User: The target is a phage head morphogenesis domain-containing protein from Candidatus Jettenia sp. AMX1.

Target sequence: MADKEHKKYIQKLYKFFMENKDDRPYWQWIAIVDPSTCTQCKVLDGKVFYYNDPIWQKHLPPIHKGCRCRFRAYDHEDIKEKRLCVSKGEHYV

Starting nanobody, numbered sequentially: QVQLVESGGGLVQAGGSLRLSCAASGFTGPILDVYWYRQAPGKEREWVAAIDWIGGSTRYADSVKGRFTISRDNAKNTVYLQMNSLKPEDTAVYYCNVESYSRGGREESYWGQGTQVTVSA

Folding the sequences together gives this model.
Amino acid sequence: MADKEHKKYIQKLYKFFMENKDDRPYWQWIAIVDPSTCTQCKVLDGKVFYYNDPIWQKHLPPIHKGCRCRFRAYDHEDIKEKRLCVSKGEHYV
Amino acid sequence: QVQLVESGGGLVQAGGSLRLSCAASGFTGPILDVYWYRQAPGKEREWVAAIDWIGGSTRYADSVKGRFTISRDNAKNTVYLQMNSLKPEDTAVYYCNVESYSRGGREESYWGQGTQVTVSA
């Protein structure tokens, strides 16, 4: 995947999620996990943060060259149904 | 309006190859994942292959691993299924399934009409 194309997609995704943050404020980090995936992306994979957590300001994917990470948005019922925990980004950066 | 159009099906002899296409249009939100499914007469629809839209990560059902390849072309908003070493057991209607965000931020699933693949002995 080209880094420019990935960044463009993530910017579009971020805009879309921000437009819907009142309904879907829980954002989950999604990594493509394979031998080339960096340690930080592996640690973040699956973690959920509230939409305004500083992590999204400082570490929005792509966080490095070759990064293939993205994120998904959930509402409260999704979090409950999937038994997900909301983390604090400060613990990972 | 969302449209998914499959094409590339047809009649082919065992051992042959076909390339299926799924052209996507009318999406209001970002595409997440694209799948190929197939359904033979009298059987349940089964998953064949998947591609993560942005990352390009691919996954395959065991019955097609090493023979089928899913890929995508961002410029054309199109997903492909290259099918090699076809067997009569691959005979089915092949369906494209796209997950994307819709208006309101919900994840929605869309299906194409299907394209027939027939593999003769």
């Amino acid at each position: 995947m080209a880094d420019k194309e990935h960044k463009k997609y993530i910017q579009k995704l971020y805009k879309f999620f921000m437009e819907n943050k009142d309904d879907r404020p829980y954002w989950q980090w999604i990594a493509i996990v394979d031998p080339s995936t960096c340690t930080q992306c592996k640690v973040l994979d699956g973690k959920v943060f509230y939409y305004n957590d500083p992590i999204w300001q400082k570490h929005l994917p792509p966080i490095h060259k070759g990064c293939r990470c993205r994120f998904r948005a959930y509402d409260h019922e999704d979090i409950k149904e999937k038994r997900l925990c909301v983390s604090k980004g400060e613990h990972y950066v | 309006q969302v449209q998914l159009v499959e094409s590339g099906g047809g009649l082919v002899q065992a051992g042959g190859s076909l390339r299926l296409s799924c052209a996507a249009s009318g999406f209001t939100g970002p595409i997440l994942d694209v799948y190929w499914y197939r359904q033979a007469p009298g059987k349940e629809r089964e998953w064949v292959a998947a591609i993560d839209w942005i990352g390009g990560s691919t996954r395959y059902a065991d019955s097609v691993k090493g023979r089928f390849t899913i890929s995508r072309d961002n410029a054309k908003n199109t997903v492909y299924l290259q099918m090699n070493s076809l067997k009569p057991e691959d005979t089915a209607v092949y369906y494209c399934n796209v997950e994307s965000y819709s208006r309101g931020g919900r994840e929605e699933s869309y299906w194409g009409q299907g394209t027939q693949v027939t593999v003769s002995a």

Every structure and binding outcome here comes from prediction, not measurement.

I'm worried G29→E + Y101→F + E107→D might wreck binding. Should I be?

Reply: Yes, binding is predicted to worsen. In the starting nanobody, our baseline, CDR1's G29 grazes target F16. In CDR3, Y101 packs against target L13, F16 and F17 and hydrogen-bonds to A73's backbone, while E107 forms a salt bridge with target R72. The variant has no reliable pose, and no single substitution can be blamed.

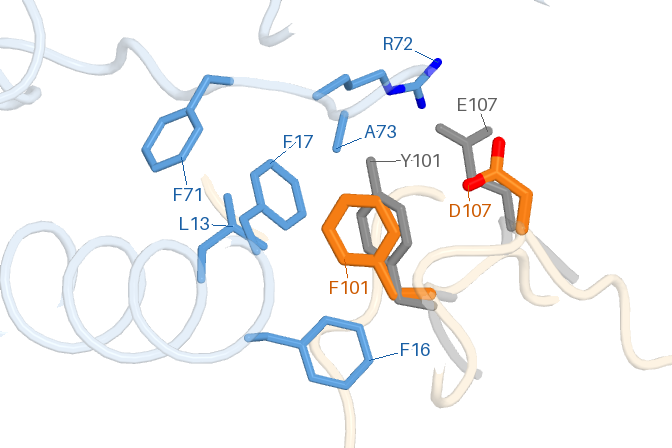
Y101→F and E107→D laid onto the earlier pose near target L13, F16, F17 and R72, with old side chains gray, new ones orange and target residues blue. Each close-up shows one of several predicted models, with close polar atoms joined by dashes; the text follows the consensus of the predictions, so the two can differ.

User: Does G104→R + R106→Y hold the target more firmly than the baseline?

Reply: No, less firmly, by prediction. Both CDR3 residues originally just brush target R24, with G104 also near N20. The variant cannot be placed confidently, leaving the loss unexplained.

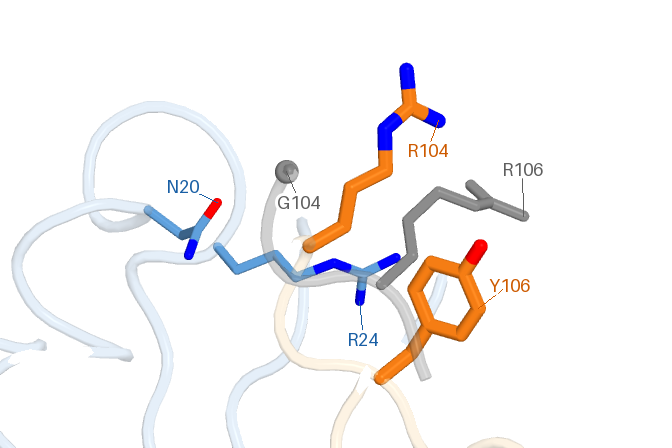
G104→R and R106→Y with target N20 and R24.

User: In which direction does E99→R push binding?

Reply: Upward, in the prediction, so it becomes the baseline. CDR3's E99 hardly touches target R72, and the arginine sits near the like-charged target R70. Binder D33 also loses both its salt bridges, so charge doesn't explain the gain. It may come from rearrangement: binder Y101 gains hydrogen bonds to target R70 and F71's backbone, and binder I54 reaches target R68.

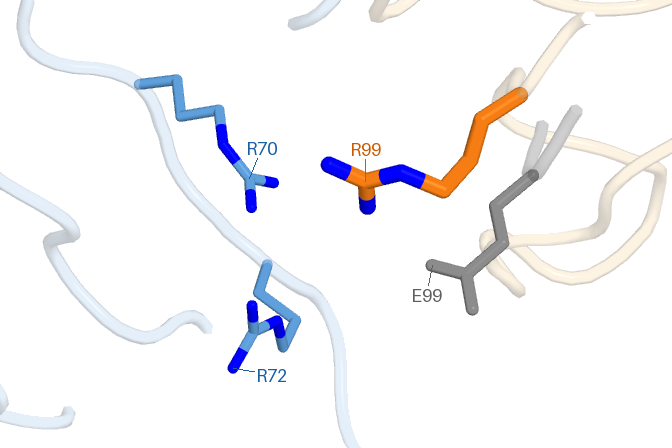
E99→R with target R70 and R72.

User: How does G105→S stack up against the baseline?

Reply: Ahead on predicted binding, and it is carried forward. This CDR3 glycine only skims the target. Serine packs against target F17 and hydrogen-bonds to N20, suggesting that a small polar side chain fills unused space beside the helix.

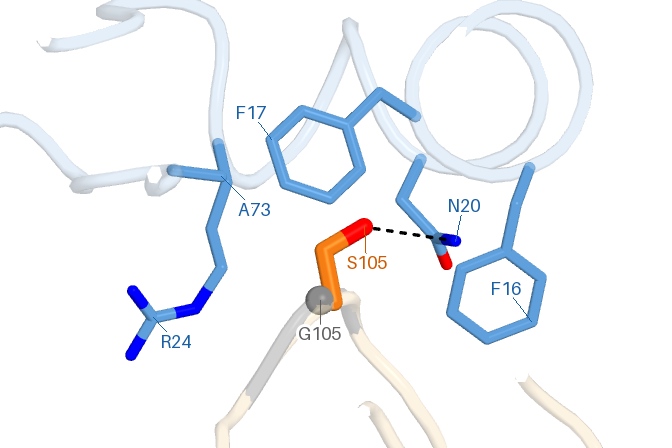
G105→S with target F16, F17 and N20.

User: Should I worry that Y101→F alone might wreck binding?

Reply: Yes, predicted binding falls. Phenylalanine still packs against target L13, F16 and F17, but loses Y9 and the hydrogen bonds to R70 and F71's backbone. Binder S105 also loses its bond to target N20. The tyrosine hydroxyl probably anchors the ring.

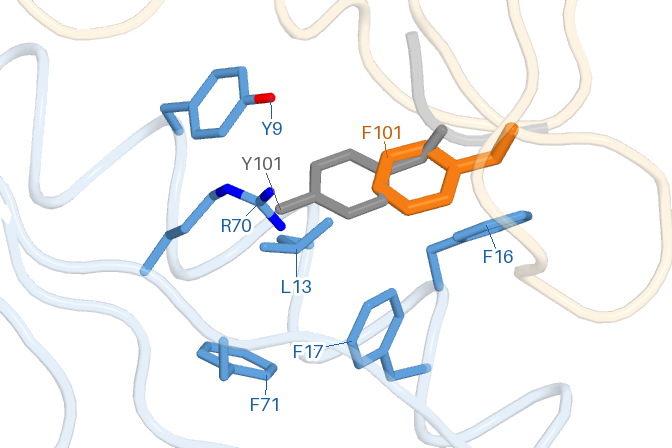
Y101→F with target Y9, L13, F16, F17, R70 and F71.

User: I'm curious whether Y101→T gives a firmer hold.

Reply: No, the predicted hold is far weaker, with no dependable pose. Threonine has a hydroxyl, but presumably is too short to cover the target's hydrophobic patch or reach F71's backbone.

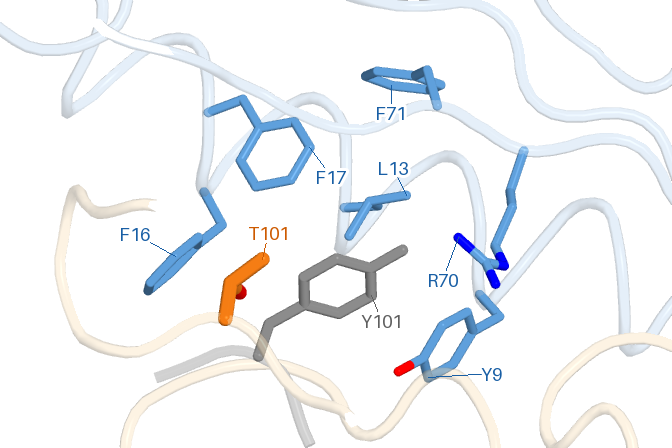
Y101→T with target L13, F16, F17 and F71.

User: Which way does I54→V + R103→K + R106→K move binding?

Reply: Downward, as modelled. CDR2's I54 packs against target H6, Y9, R68 and R70, and the shorter valine loses R70. In CDR3, position 103 still just grazes target F16, and 106 still rests on R24. Lost packing could be responsible, but it isn't isolated.

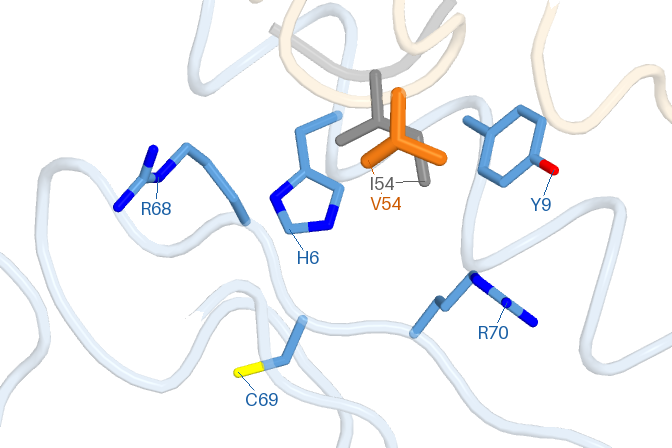
I54→V with target H6, Y9, R68 and R70.

User: How does I31→L + Y101→F compare with the baseline?

Reply: It is predicted to fall behind. CDR1's position 31 keeps its backbone hydrogen bond to target Y9, while F101 again lacks the bonds to target R70 and F71. New packing by binder W53 on target H6 and I10 apparently doesn't compensate.

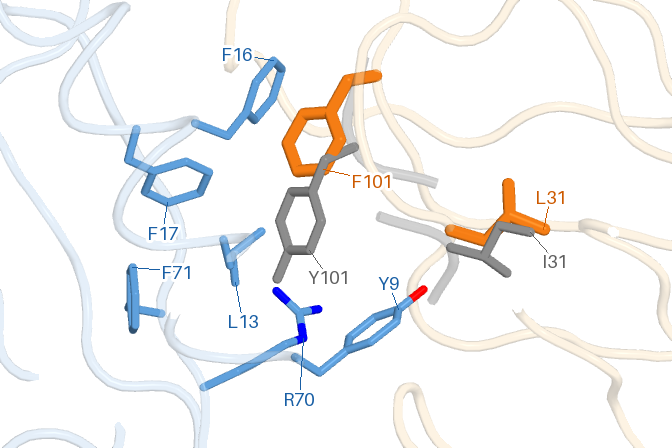
Y101→F and I31→L with target Y9, L13, R70 and F71.

User: Could L32→R + I54→W + E107→D wreck binding?

Reply: Yes, a large drop is predicted, and no convincing pose emerges. In the baseline, all three binder residues contact target R70. Arginine at CDR1's position 32 could repel it, tryptophan could crowd it, and aspartate could fall short, but these effects can't be separated.

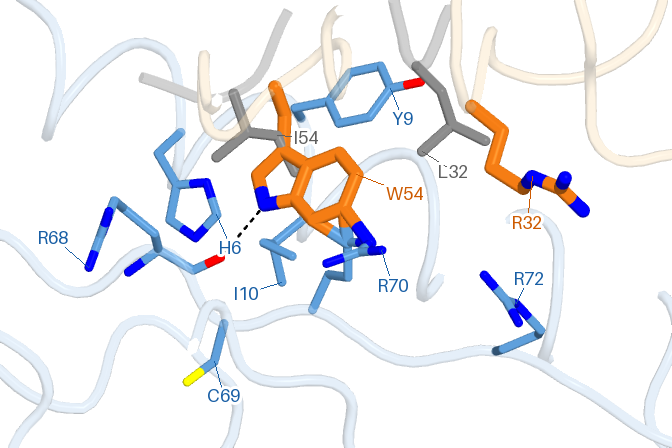
I54→W and L32→R with target H6, Y9, R68 and R70.

User: Is the target bound more firmly with Y101→W + S105→M?

Reply: No, far less firmly in the prediction, which finds no trustworthy pose. Binder Y101 and S105 both touch target F17 and supply hydrogen bonds. Their replacements are bulkier and lack hydroxyls, so crowding or lost bonds might be responsible.

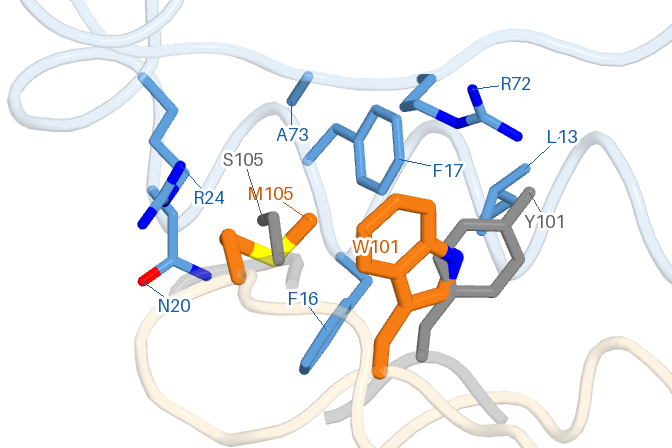
Y101→W and S105→M with target L13, F16, F17 and N20.

User: Where does E107→D alone push binding?

Reply: Sharply downward, by prediction, leaving the pose uncertain. Binder E107 forms salt bridges with target R70 and R72 and packs against R72. Aspartate keeps the charge but is one carbon shorter, so reach seems essential. This substitution may also have hurt the earlier variants containing it.

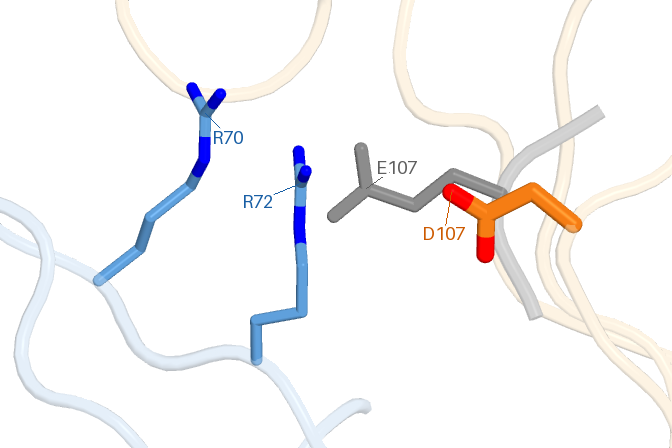
E107→D with target R70 and R72.

User: How does P30→F measure up?

Reply: Far behind the baseline in predicted binding. CDR1's P30 nestles against target Y9, K12, L13 and F16. With phenylalanine there is no credible pose, perhaps because the large ring cannot fit so close to the helix.

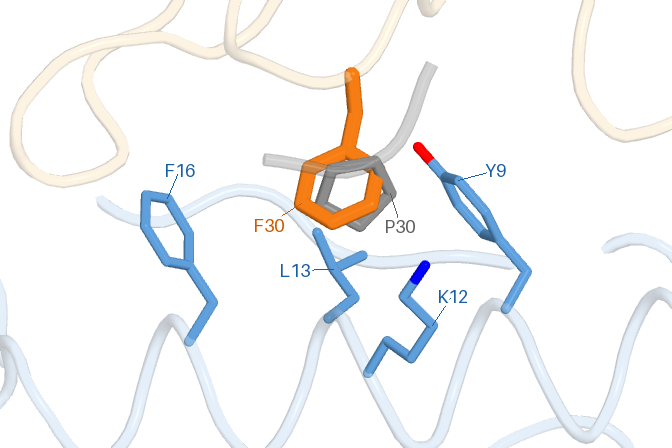
P30→F with target Y9, K12, L13 and F16.

User: I'm worried about I54→D. Should I be?

Reply: Yes, binding is predicted to be much worse. Aspartate hydrogen-bonds to target H6 and still touches H6 and Y9, but loses isoleucine's packing against R68 and R70. Despite those positive neighbours, this site appears to prefer nonpolar bulk.

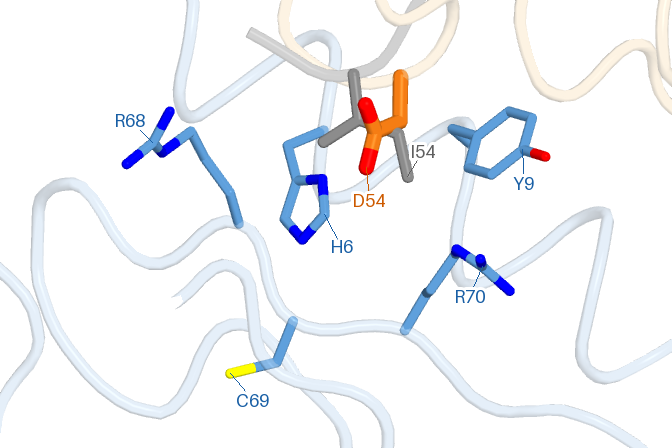
I54→D with target H6, Y9, R68 and R70.

User: Does T28→W + I54→F + G104→R tighten the hold?

Reply: Yes, the predicted hold is firmer, making this the baseline. In CDR1, W28 packs against target F16, which threonine only brushed. F54 trades target Y9 and R70 for M1 and I32, adding a backbone hydrogen bond with M1. R104 keeps the backbone bond to target R24 and adds a salt bridge with D23. Binder W53 also gains packing, though Y101 loses its bond to target R70. Any of the three substitutions could contribute.

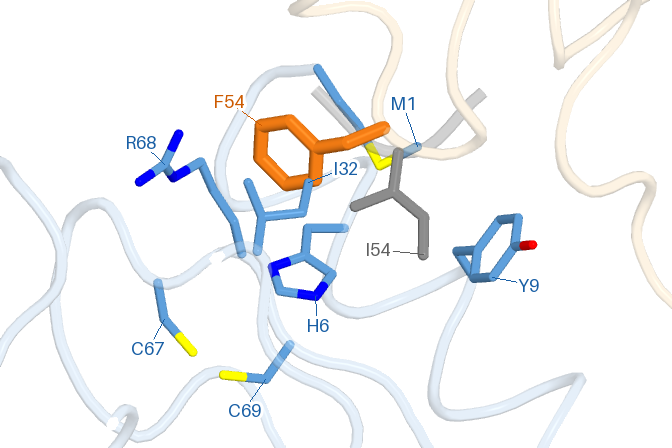
I54→F with target M1, H6, I32 and R68.

User: In which direction does S105→G take binding?

Reply: Steeply downward, in the prediction. Serine now packs against target F16, F17 and N20, whereas glycine offers only a backbone hydrogen bond to R24. Binder W53 and F54 each lose a contact too. Having a side chain here again seems to help seat the nanobody.

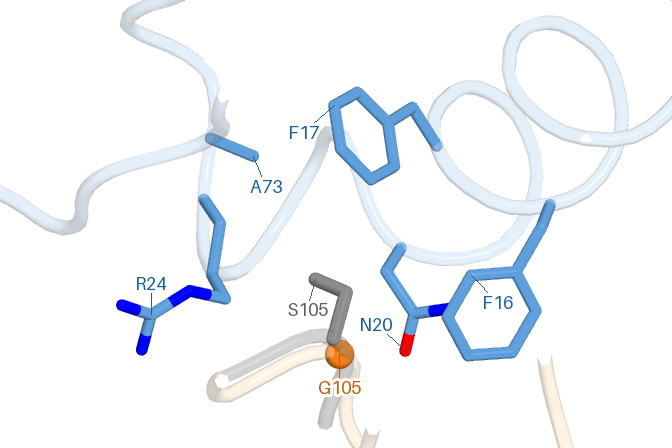
S105→G with target F16, F17, N20 and R24.

User: How does S105→N + R106→F stack up?

Reply: It is predicted to trail badly, with no settled pose. Asparagine may be too large for serine's spot against target F16, F17 and N20. Phenylalanine cannot make R106's baseline salt bridges with target D75 and D78. Either could matter.

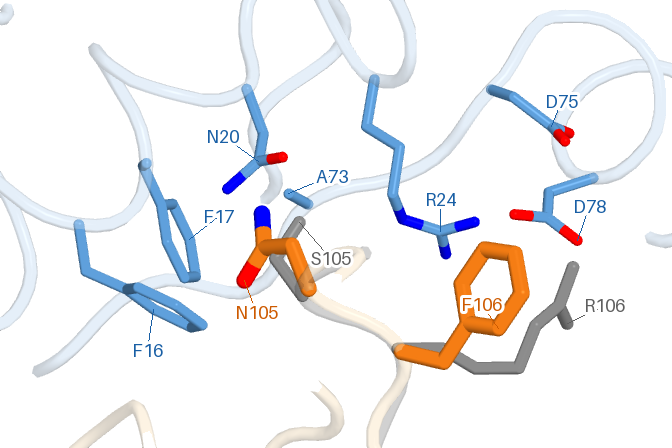
S105→N and R106→F with target F16, F17, N20, D75 and D78.

User: Is D52→F cause for worry?

Reply: Yes, predicted binding drops greatly. CDR2's D52 only grazes target I32, and phenylalanine finds no lasting contact. Binder W53 gains a hydrogen bond to target R68's backbone, but binder I31 and F54 lose theirs to target Y9 and M1. The damage may be indirect, through loop shape.

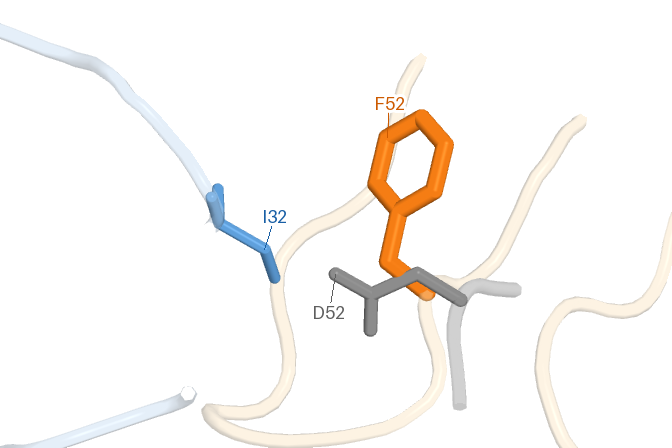
D52→F with target I32.

User: Does P30→G + S102→G bind more firmly than the baseline?

Reply: Yes, more firmly by prediction, and both are kept. G30 gives up proline's packing against target Y9, K12 and L13, but binder W28 now covers K12 and L13, and G29 replaces I31 in hydrogen-bonding to Y9. CDR3's position 102 skims target F16 either way. Glycine may let the tryptophan settle onto the helix, though neither substitution is tested alone.

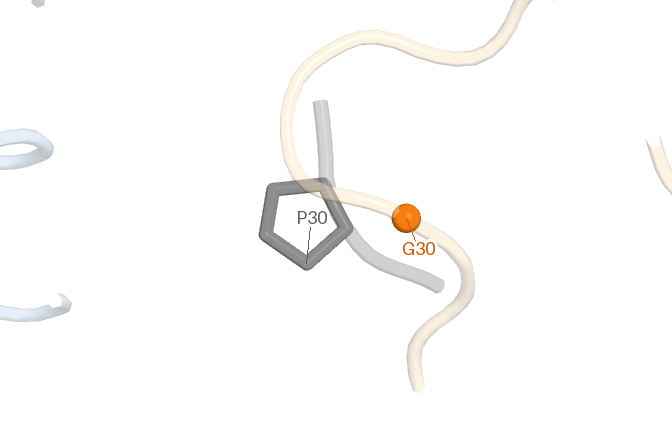
P30→G, with the old binder laid onto the new pose.

User: Which way does F54→Y + R106→Q shift binding?

Reply: Downward, as computed, so the baseline stays. Tyrosine adds hydrogen bonding to target M1's backbone but loses packing against I32. Glutamine still rests on target R24, without arginine's like charge. Elsewhere, binder D33 loses its salt bridge to target R70, and Y101 loses target Y9. Those losses may outweigh the gains.

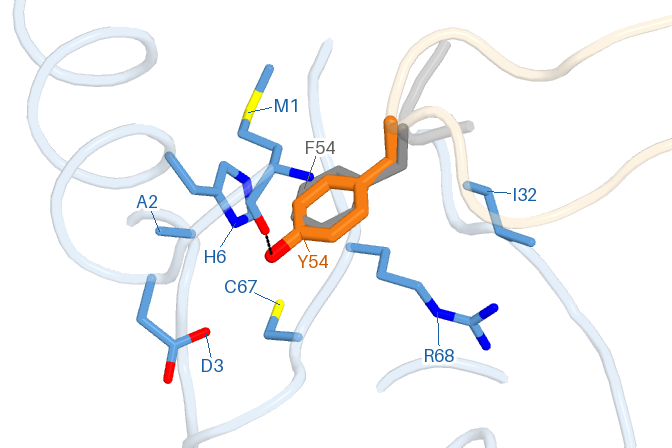
F54→Y with target M1, H6, I32 and R68.

User: Which design is best overall?

Reply: The one carrying T28→W + P30→G + I54→F + E99→R + S102→G + G104→R + G105→S. Its interface is confidently modelled, and its predicted binding is far better than the starting nanobody's.

Final sequence: QVQLVESGGGLVQAGGSLRLSCAASGFWGGILDVYWYRQAPGKEREWVAAIDWFGGSTRYADSVKGRFTISRDNAKNTVYLQMNSLKPEDTAVYYCNVRSYGRRSREESYWGQGTQVTVSA

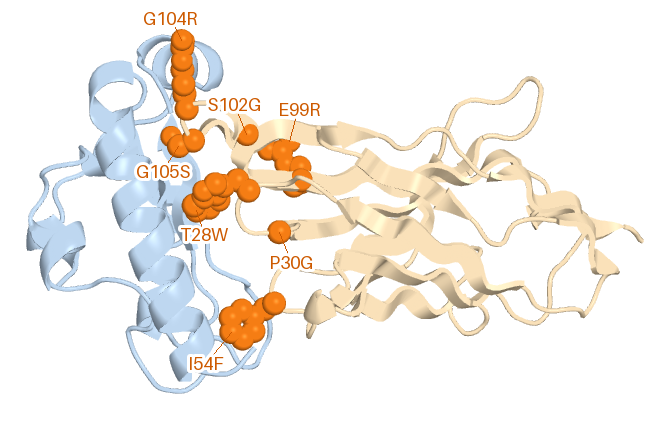
The whole final complex, with the target pale blue, the binder pale orange and side chains that differ from the start as orange spheres.

User: What does this target want from a binder?

Reply: The predictions favor covering the hydrophobic helix face at target Y9, L13, F16 and F17 while pairing acids with target R70 and R72. Single substitutions support tyrosine at binder 101 for its ring and hydroxyl, glutamate at 107 for its reach, and serine at 105 for its compact fit. They also favor arginine over glutamate at 99, despite the positive neighbours.

Binder W28 packs against the helix, D33 pairs with target R70, and W53 and F54 cover the patch around target M1, H6, I32 and R68. Support for W28, G30, F54, G102 and R104 comes only from combinations.

The predictions disfavor shortening 107, removing the hydroxyl or ring at 101, glycine at 105, aspartate at 54, and phenylalanine at 30 or 52. Every variant replacing R106 also ranks lower, though always with other substitutions present.